# Fitting a nanobody to the helical face of CsgE

The surface covered by this nanobody consisted of two helices and a short loop, with a hydrophobic middle and a polar, partly charged rim. It belonged to CsgE, a curli production assembly/transport component from Alteromonadales.

Target sequence: MAQEIPISGLIIDSTISRQGHDFANQLSRFWQDIPNTFGKNVVVKEIILPQAGTQVDVIFDKKIIYRTNFGRRLLPLDEKVNQAVVRLVNAVAQTYAEEENPDLAGDEW

Starting nanobody: QVQLQESGGGLVQAGGSLRLSCAASGNISNSKFNGWYRQAPGKERELVASIFRSGITIYADSVKGRFTISRDNAKNTVYLQMNSLKPEDTAVYYCAALTPDYDSDSGPPPGVRFYWGQGTQVTVSS

Modelled complex:
Amino acid sequence: MAQEIPISGLIIDSTISRQGHDFANQLSRFWQDIPNTFGKNVVVKEIILPQAGTQVDVIFDKKIIYRTNFGRRLLPLDEKVNQAVVRLVNAVAQTYAEEENPDLAGDEW
Amino acid sequence: QVQLQESGGGLVQAGGSLRLSCAASGNISNSKFNGWYRQAPGKERELVASIFRSGITIYADSVKGRFTISRDNAKNTVYLQMNSLKPEDTAVYYCAALTPDYDSDSGPPPGVRFYWGQGTQVTVSS
Repeated sequence: MAQEIPISGLIIDSTISRQGHDFANQLSRFWQDIPNTFGKNVVVKEIILPQAGTQVDVIFDKKIIYRTNFGRRLLPLDEKVNQAVVRLVNAVAQTYAEEENPDLAGDEW
Repeated sequence: QVQLQESGGGLVQAGGSLRLSCAASGNISNSKFNGWYRQAPGKERELVASIFRSGITIYADSVKGRFTISRDNAKNTVYLQMNSLKPEDTAVYYCAALTPDYDSDSGPPPGVRFYWGQGTQVTVSS
């Protein structure tokens, strides 16, 4: 296990569709430019709903932190990626707060 | 260890502008992440804007087009330019940094710390 890995986590693409892969790839490139020092991984998971289309979940630390759907009235891909990055940065910040000061992270401070 | 100190908050009329500054005691040019968060009364703290080591910036939807984050490494300071302010922007604003622990050997432990400032009040009157 490389010592560099515990500082930065990975984005794991578990999607199937082209739309899912495009989202995960853009998120991964964005995330590679954005340092992640917690070592926890991000999972991009796709749920295909036969009558409703594709749902994509971004999972960090076993929690769904962002969810979007691909359909005809969707935000541009780059806006979805921006929203996901905002959620990931928030989740990363909260994880650090919980590890360094659990009492504060437990309340709505 | 990095200490962050916000300044530039205050009372401003709707439509006005403010510039927040976050002076750091440590070298922020090595920060993985610098950000501004805010917390309104009765609400959770939320990310407003972030700037990464690469220079990439990210904004919350509620502030896009009105707020600009920037970093001046020579002055060791992060800025948030807030334009077209609304009463909904009223909050305590906190700067934050995710900075590597500077043990530079080849096998560092998890070597990054997340630092918070003390906050500065921004109040936007109608």

All structures here were predicted, and every outcome came from computed assessments of their interfaces, with nothing measured. Numbering runs sequentially along each chain, without an antibody scheme. Each mutant was made from and compared with the reference, meaning the best design up to that point.

## CDR3 beside the target's Tyr96

The first mutant was Val112Asp, at a CDR3 valine that only grazed target Ile7 and Tyr96. It was favored by the calculation and became the reference. The aspartate rested more fully against target Tyr96, suggesting that a small polar residue suited this edge of the site.

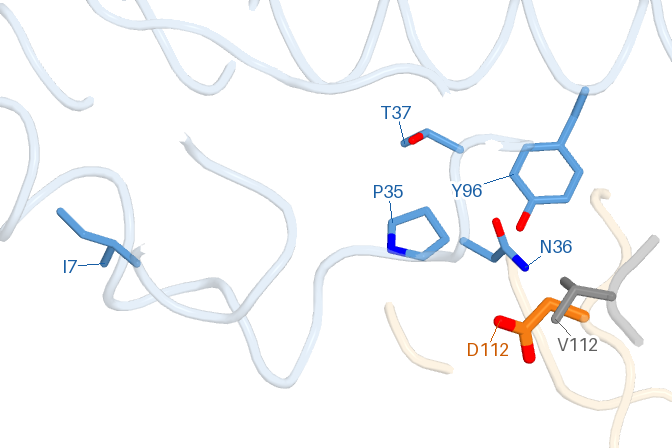
Val112Asp is shown near target Ile7, Asn36 and Tyr96, with the old side chain gray, the new one orange and target residues blue. Dashes in these pictures mark polar contacts in a single prediction; a bond that most other predictions lack is treated as absent in the text.

## CDR2 and CDR3 across the hydrophobic middle

Phe52Leu/Ile58Tyr changed two CDR2 residues: Phe52 lay against target Phe30, Asp33 and Val85, and Ile58 against target Phe30, Asn82, Val85 and Val86. The pair was strongly disfavored. The nanobody could not be placed with confidence, so there were no new contacts to interpret.

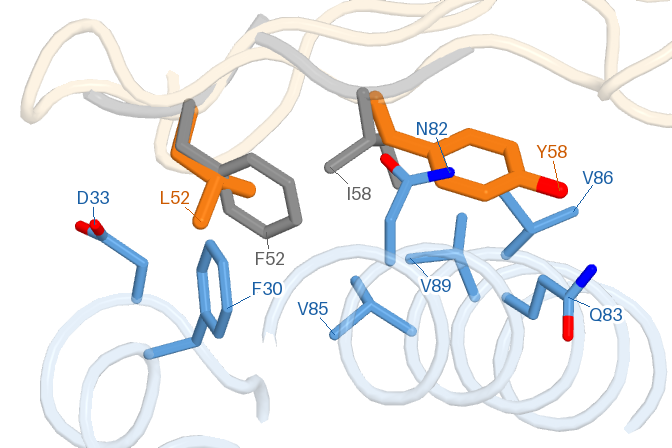
Phe52Leu/Ile58Tyr is laid onto the reference pose, near target Phe30, Val85 and Val86.

Phe52Leu alone removed the same ring from target Phe30, Asp33 and Val85. It was predicted to impair binding severely, again without a reliable pose. Leucine is hydrophobic too, so the ring's size and flat shape probably mattered.

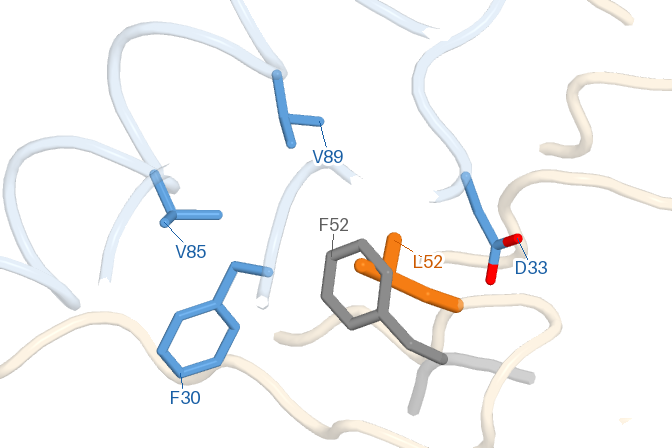
Phe52Leu is shown with target Phe30, Asp33, Val85 and Val89.

Phe52Leu/Asp112Glu combined that swap with a longer acid where Asp112 met target Tyr96. This mutant underperformed in silico. Leu52 touched only target Asp33 and Glu112 merely brushed target Asn36, although binder Arg113 gained a salt bridge to target Glu100. Lost hydrophobic packing was a likely cost, but the contacts did not establish why the setback was milder than with Phe52Leu alone.

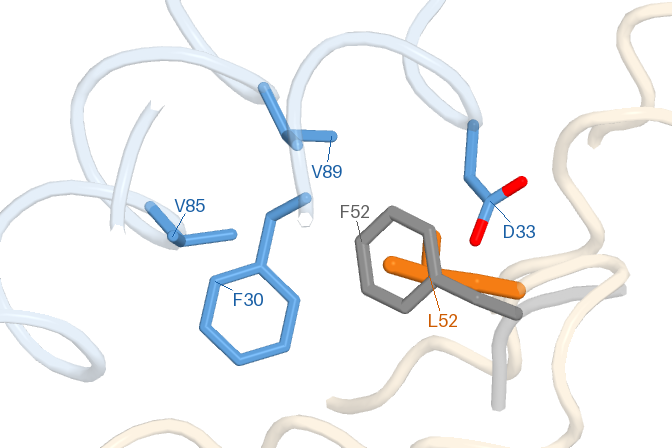
The Phe52Leu swap of this pair appears among target Phe30, Asp33 and Val85.

Ile58Phe/Leu98Val enlarged the isoleucine spanning target Phe30, Asn82, Val85 and Val86, and shortened a CDR3 leucine touching target Pro35 and Tyr96. The modelled interface deteriorated. Phe58 lacked the contact with target Val86, Val98 fell short of target Tyr96, and binder Phe52 came off target Phe30. Crowding in CDR2 or reduced reach in CDR3 could have been responsible.

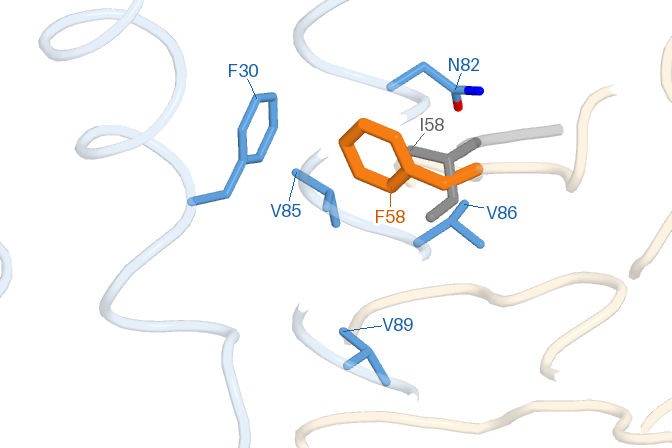
Ile58Phe is shown beside target Phe30, Asn82, Val85 and Val86.

Ser54Lys/Leu98Tyr replaced a serine hydrogen-bonded to target Asp33, along with the leucine on target Pro35 and Tyr96. The calculation disfavored it. Tyr98 kept those partners and bonded to the backbone of target Asn36, but Lys54 only skimmed target Gln32, and binder Tyr59 lost its backbone hydrogen bond to target Asn82. The lost bonds may have outweighed the gain.

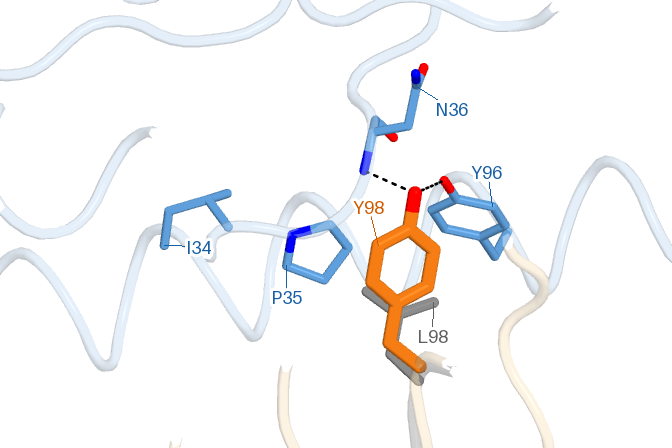
Leu98Tyr is shown with target Pro35, Asn36 and Tyr96.

## Around the target's loop and Tyr96

Asn34Leu/Phe114Tyr altered a CDR1 residue with no consistent target partner and a CDR3 ring lying on target Ala93 and Tyr96. The pair was predicted to be advantageous, and both swaps joined Asp112 in the reference. Leu34 still had no steady partner and Tyr114 kept the same neighbors, so the contacts neither explained the gain nor assigned it to one swap.

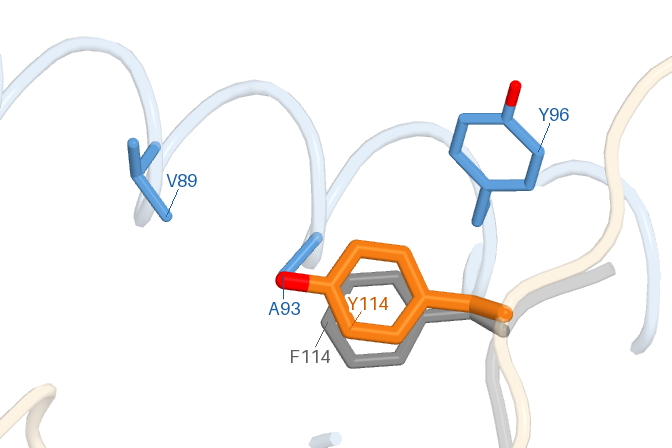
Phe114Tyr is shown against target Val89, Ala93 and Tyr96.

Asp112Ile replaced an aspartate that now touched target Asn36 and Tyr96 and hydrogen-bonded to the Asn36 backbone. It underperformed in silico. Isoleucine contacted target Pro35 and Tyr96 but could not supply that bond. Binder Lys32 also lost its bond to the backbone of target Ile34, and binder Arg53 its salt bridge to target Asp33, suggesting a wider disturbance along the loop.

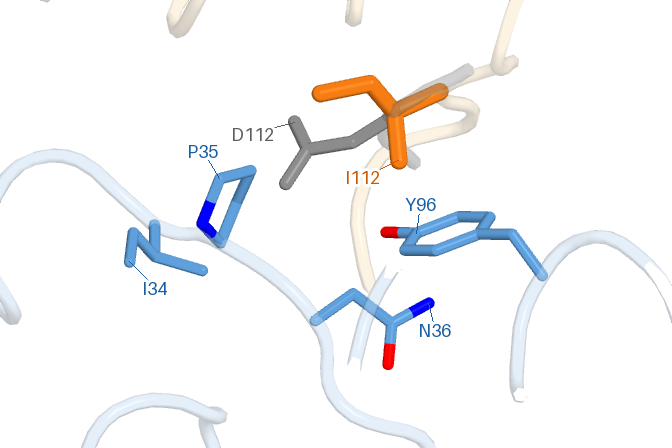
Asp112Ile is shown near target Pro35, Asn36 and Tyr96.

Asp112Pro/Tyr114Phe exchanged the aspartate bonded to target Asn36 and restored phenylalanine over target Ala93 and Tyr96. The modelled interface deteriorated sharply. Phe114 retained its partners, whereas Pro112 met target Pro6 instead, and binder Arg53 lost its salt bridge. Proline may have reshaped CDR3 as well as removing a hydrogen bond, though its effect was not isolated.

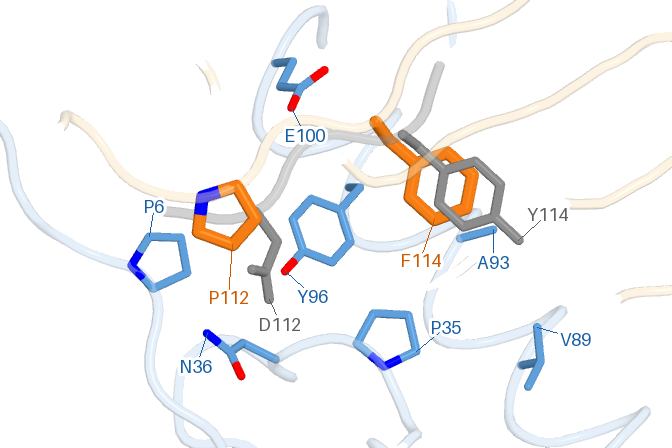
Asp112Pro/Tyr114Phe is shown with target Pro6, Asn36, Ala93 and Tyr96.

Asp112Phe put an aromatic ring in place of the acid beside target Asn36 and Tyr96. This was predicted to be damaging. The ring settled on target Pro6, while binder Lys32 let go of target Asp33 and Ile34, and binder Phe52 left target Trp31. Hydrophobic bulk seemed a poor substitute for the polar link to the loop.

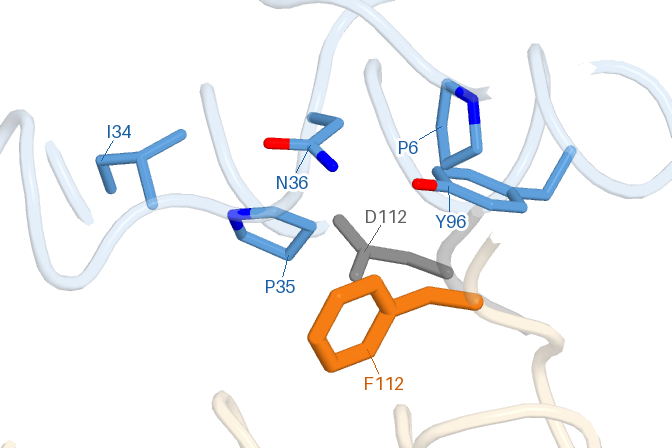
Asp112Phe is shown among target Pro6, Asn36 and Tyr96.

## The patch around the target's Phe30, and its flanks

Phe52Tyr/Leu98Met added a hydroxyl to the ring now nestled among target Phe30, Trp31 and Val85, and replaced the leucine on target Tyr96. It was heavily disfavored by the calculation, and no trustworthy pose emerged. A hydroxyl may have been hard to accommodate in that nonpolar patch, but the methionine could also have contributed.

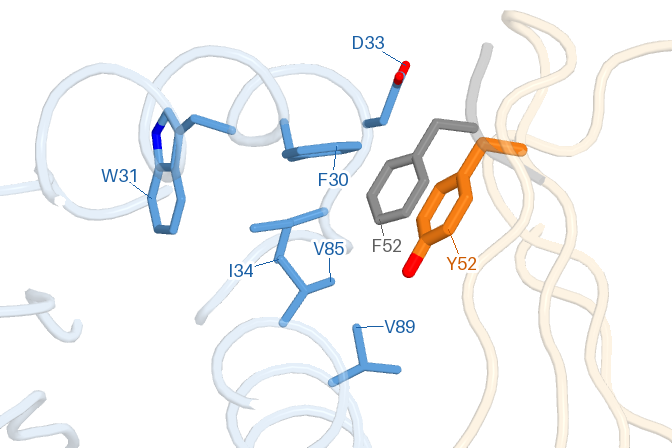
Phe52Tyr is shown with target Phe30, Trp31 and Val85.

Ile56Arg/Ile58Ala changed two isoleucines on target Phe30, the second of which also reached target Val85 and Val86. The mutant outperformed the reference in silico and took its place. Arg56 lay along target Arg29 and Phe30, despite the nearby like charge, and Ala58 kept only target Val85. Perhaps arginine's long aliphatic stem supplied packing while alanine eased crowding, but neither swap was tried alone.

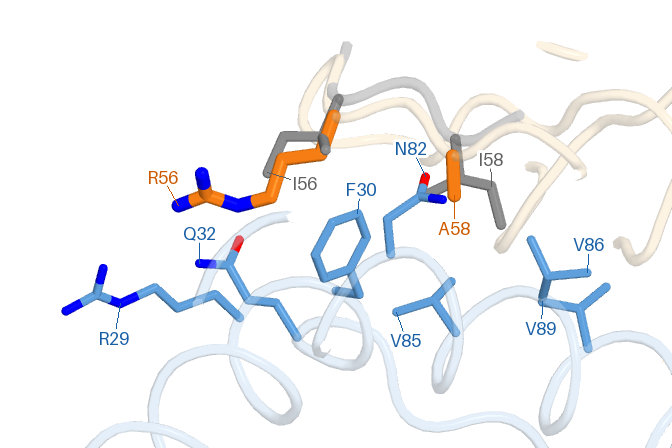
Ile56Arg/Ile58Ala is shown near target Arg29, Phe30 and Val85.

Arg56Phe/Ala58Tyr placed rings where arginine met target Arg29 and Phe30 and alanine met target Val85. It was predicted to be highly damaging, and its placement on the target was uncertain. Every mutant with an aromatic residue at binder position 58 had lost ground, which suggested limited room, although each carried a second swap.

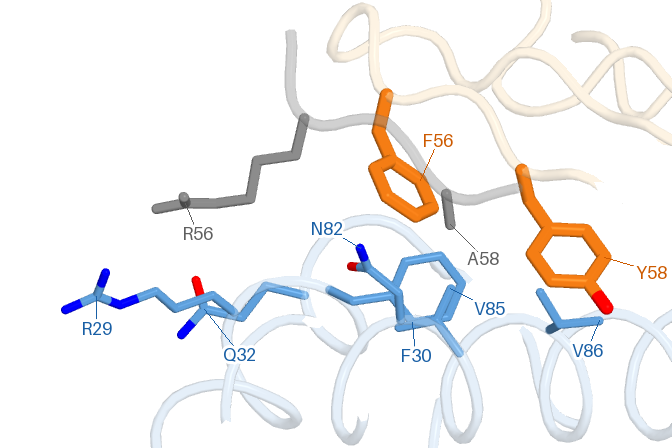
Arg56Phe/Ala58Tyr is shown with target Arg29, Phe30, Asn82 and Val85.

Asp112Gly/Tyr114Phe removed the side chain linking target Asn36 and Tyr96, plus the hydroxyl of the ring on target Ala93 and Tyr96. The calculation disfavored the pair. Phe114 held its contacts and binder Gly111 gained a backbone hydrogen bond to target Tyr96, but Gly112 hardly reached that residue. Losing the bond to target Asn36 was again a plausible cost.

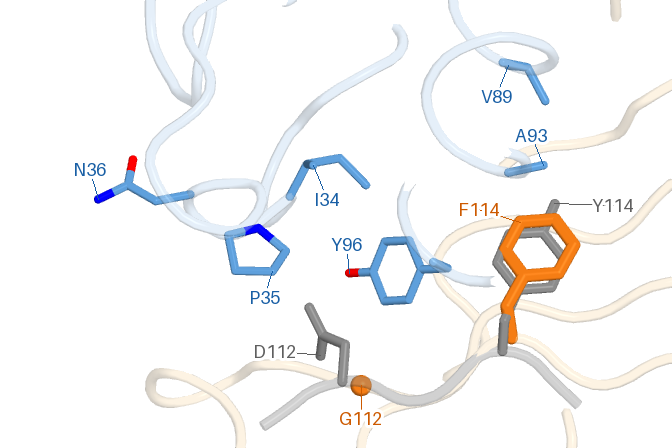
Asp112Gly/Tyr114Phe is shown beside target Asn36, Ala93 and Tyr96.

Phe52Tyr/Asp112Ser altered the ring on target Phe30, Trp31 and Val85 together with the aspartate bonded to target Asn36. It underperformed in silico by a wide margin. Tyr52 traded target Trp31 for Asp33 and Val89, and Ser112 kept only target Tyr96. Target Asp33 switched from binder Lys32 and Arg53 to Ser54 and Arg56, a rearrangement that apparently did not compensate.

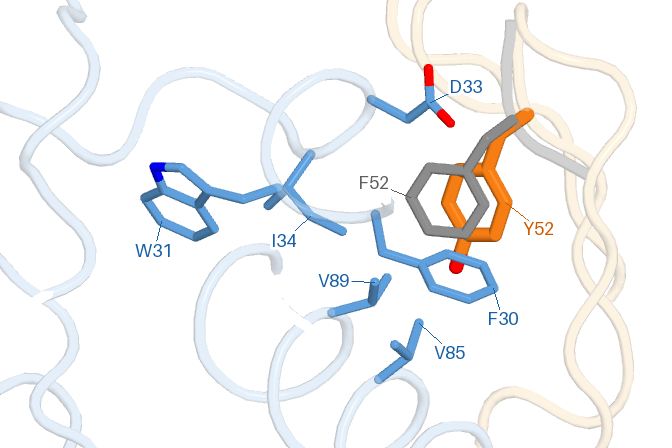
The Phe52Tyr swap appears with target Phe30, Trp31, Asp33, Val85 and Val89.

## Along the helix from the target's Val85 to Glu100

Phe33Leu trimmed a CDR1 residue that touched target Trp31 and Val89. It was predicted to improve binding and was carried forward. Leu33 kept only target Val89, and binder Leu98 lost target Pro35, so the gain was not obvious from those contacts. The smaller residue may have made room for binder Phe52, which also reached target Val89 in the new reference.

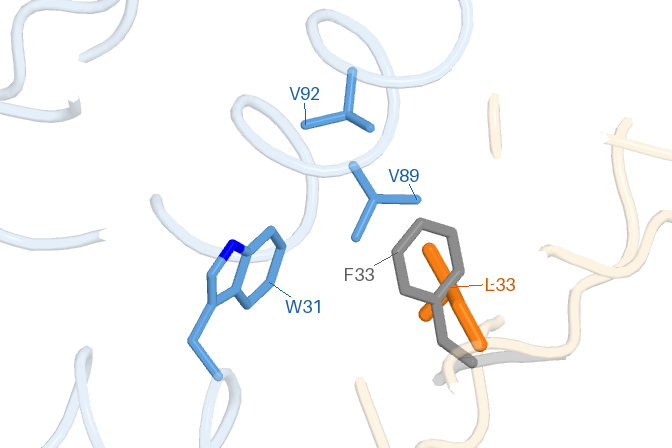
Phe33Leu is shown with target Trp31, Val89 and Val92.

Phe52Ala/Ala58Gly cut back the ring on target Phe30, Trp31, Val85 and Val89, and the methyl group on target Val85. The modelled interface deteriorated greatly. Ala52 retained only target Phe30, and Gly58 made glancing contact with target Asn82, Val85 and Val86. Together the swaps probably left the hydrophobic middle underfilled.

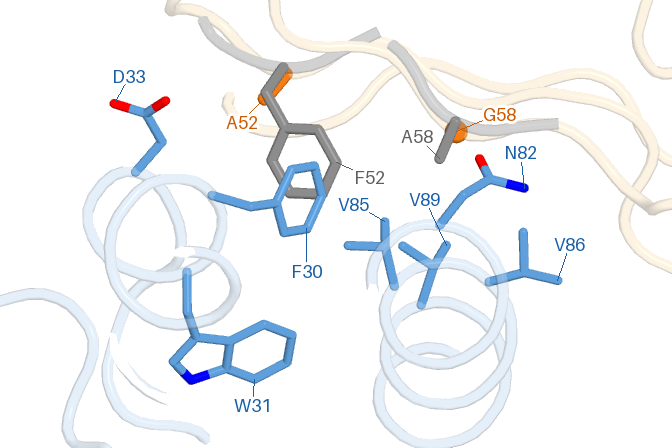
Phe52Ala/Ala58Gly is shown over target Phe30, Trp31, Val85 and Val89.

Tyr114Val substituted a short branched side chain for the ring across target Ala93 and Tyr96. It was predicted to impair binding. Valine reached only target Tyr96, and binder Lys32 and Arg53 lost their polar bonds to the target loop. A ring was probably better able to span this turn of helix.

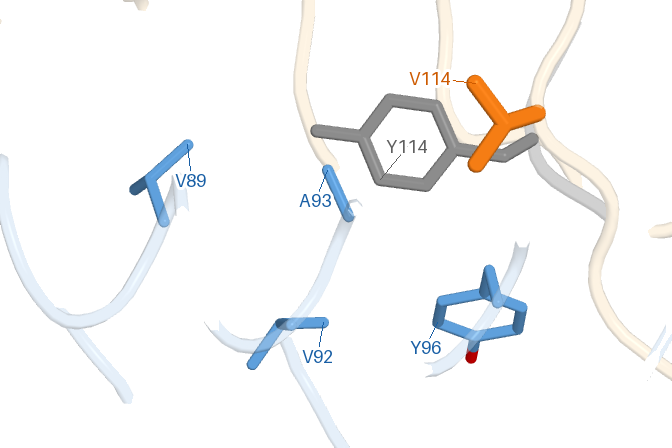
Tyr114Val is shown against target Val92, Ala93 and Tyr96.

Arg113Ser shortened a CDR3 residue in faint contact with target Tyr96 and Glu100. The swap was predicted to be tolerated, with essentially no change, and the reference kept its arginine. Serine still brushed target Tyr96, consistent with a position that contributed little.

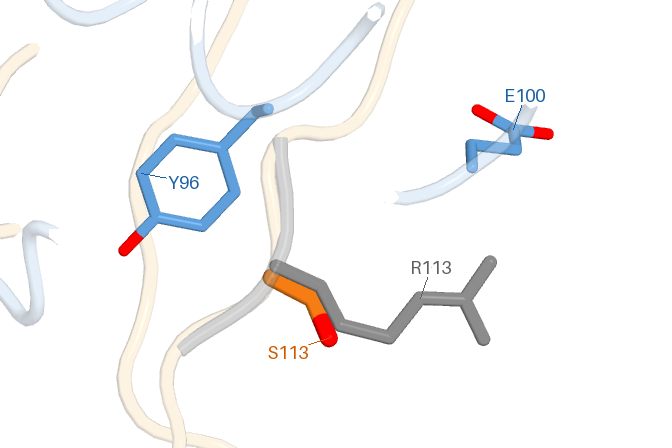
Arg113Ser is shown near target Tyr96 and Glu100.

## The interface as a whole

The best design carried Phe33Leu/Asn34Leu/Ile56Arg/Ile58Ala/Val112Asp/Phe114Tyr. It far outperformed the starting nanobody in silico, and its interface was predicted with confidence.

Final nanobody: QVQLQESGGGLVQAGGSLRLSCAASGNISNSKLLGWYRQAPGKERELVASIFRSGRTAYADSVKGRFTISRDNAKNTVYLQMNSLKPEDTAVYYCAALTPDYDSDSGPPPGDRYYWGQGTQVTVSS

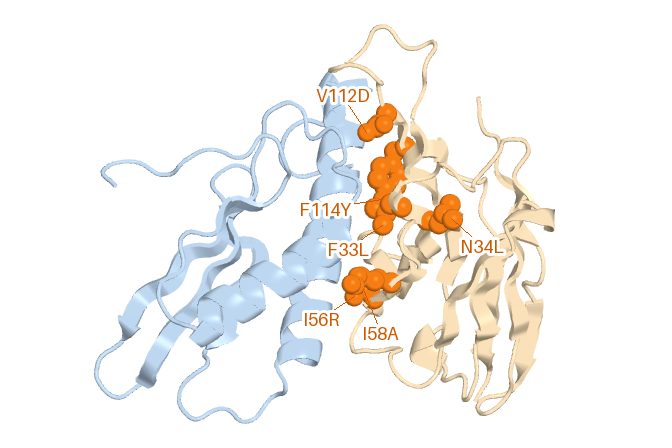
The final complex is shown with the target pale blue, the binder pale orange and the side chains that differ from the start as orange spheres.

At the center, the predictions favored phenylalanine at binder position 52, against target Phe30, Trp31, Val85 and Val89. Its preferred companions were modest in size: leucine at 33 and alanine at 58, the latter paired with arginine at 56. In CDR3, Leu98 covered target Tyr96, and a ring at 114 spanned target Ala93 and Tyr96, with tyrosine favored in combination with binder Leu34.

At the rim, the predictions favored polar links to the target loop: binder Asp112 to the Asn36 backbone, Lys32 to the Ile34 backbone, and Arg53 to Asp33. Binder Tyr37, Leu47, Tyr59 and Asp61 supported the interface along the target helix, although they, like Lys32 and Arg53, were never varied.

The designs to avoid, by these calculations, were those that replaced the binder's Phe52 or Asp112 or lost the ring at 114. Aromatics or glycine at 58 and replacements of Leu98 also appeared only in disfavored mutants, though always alongside another swap.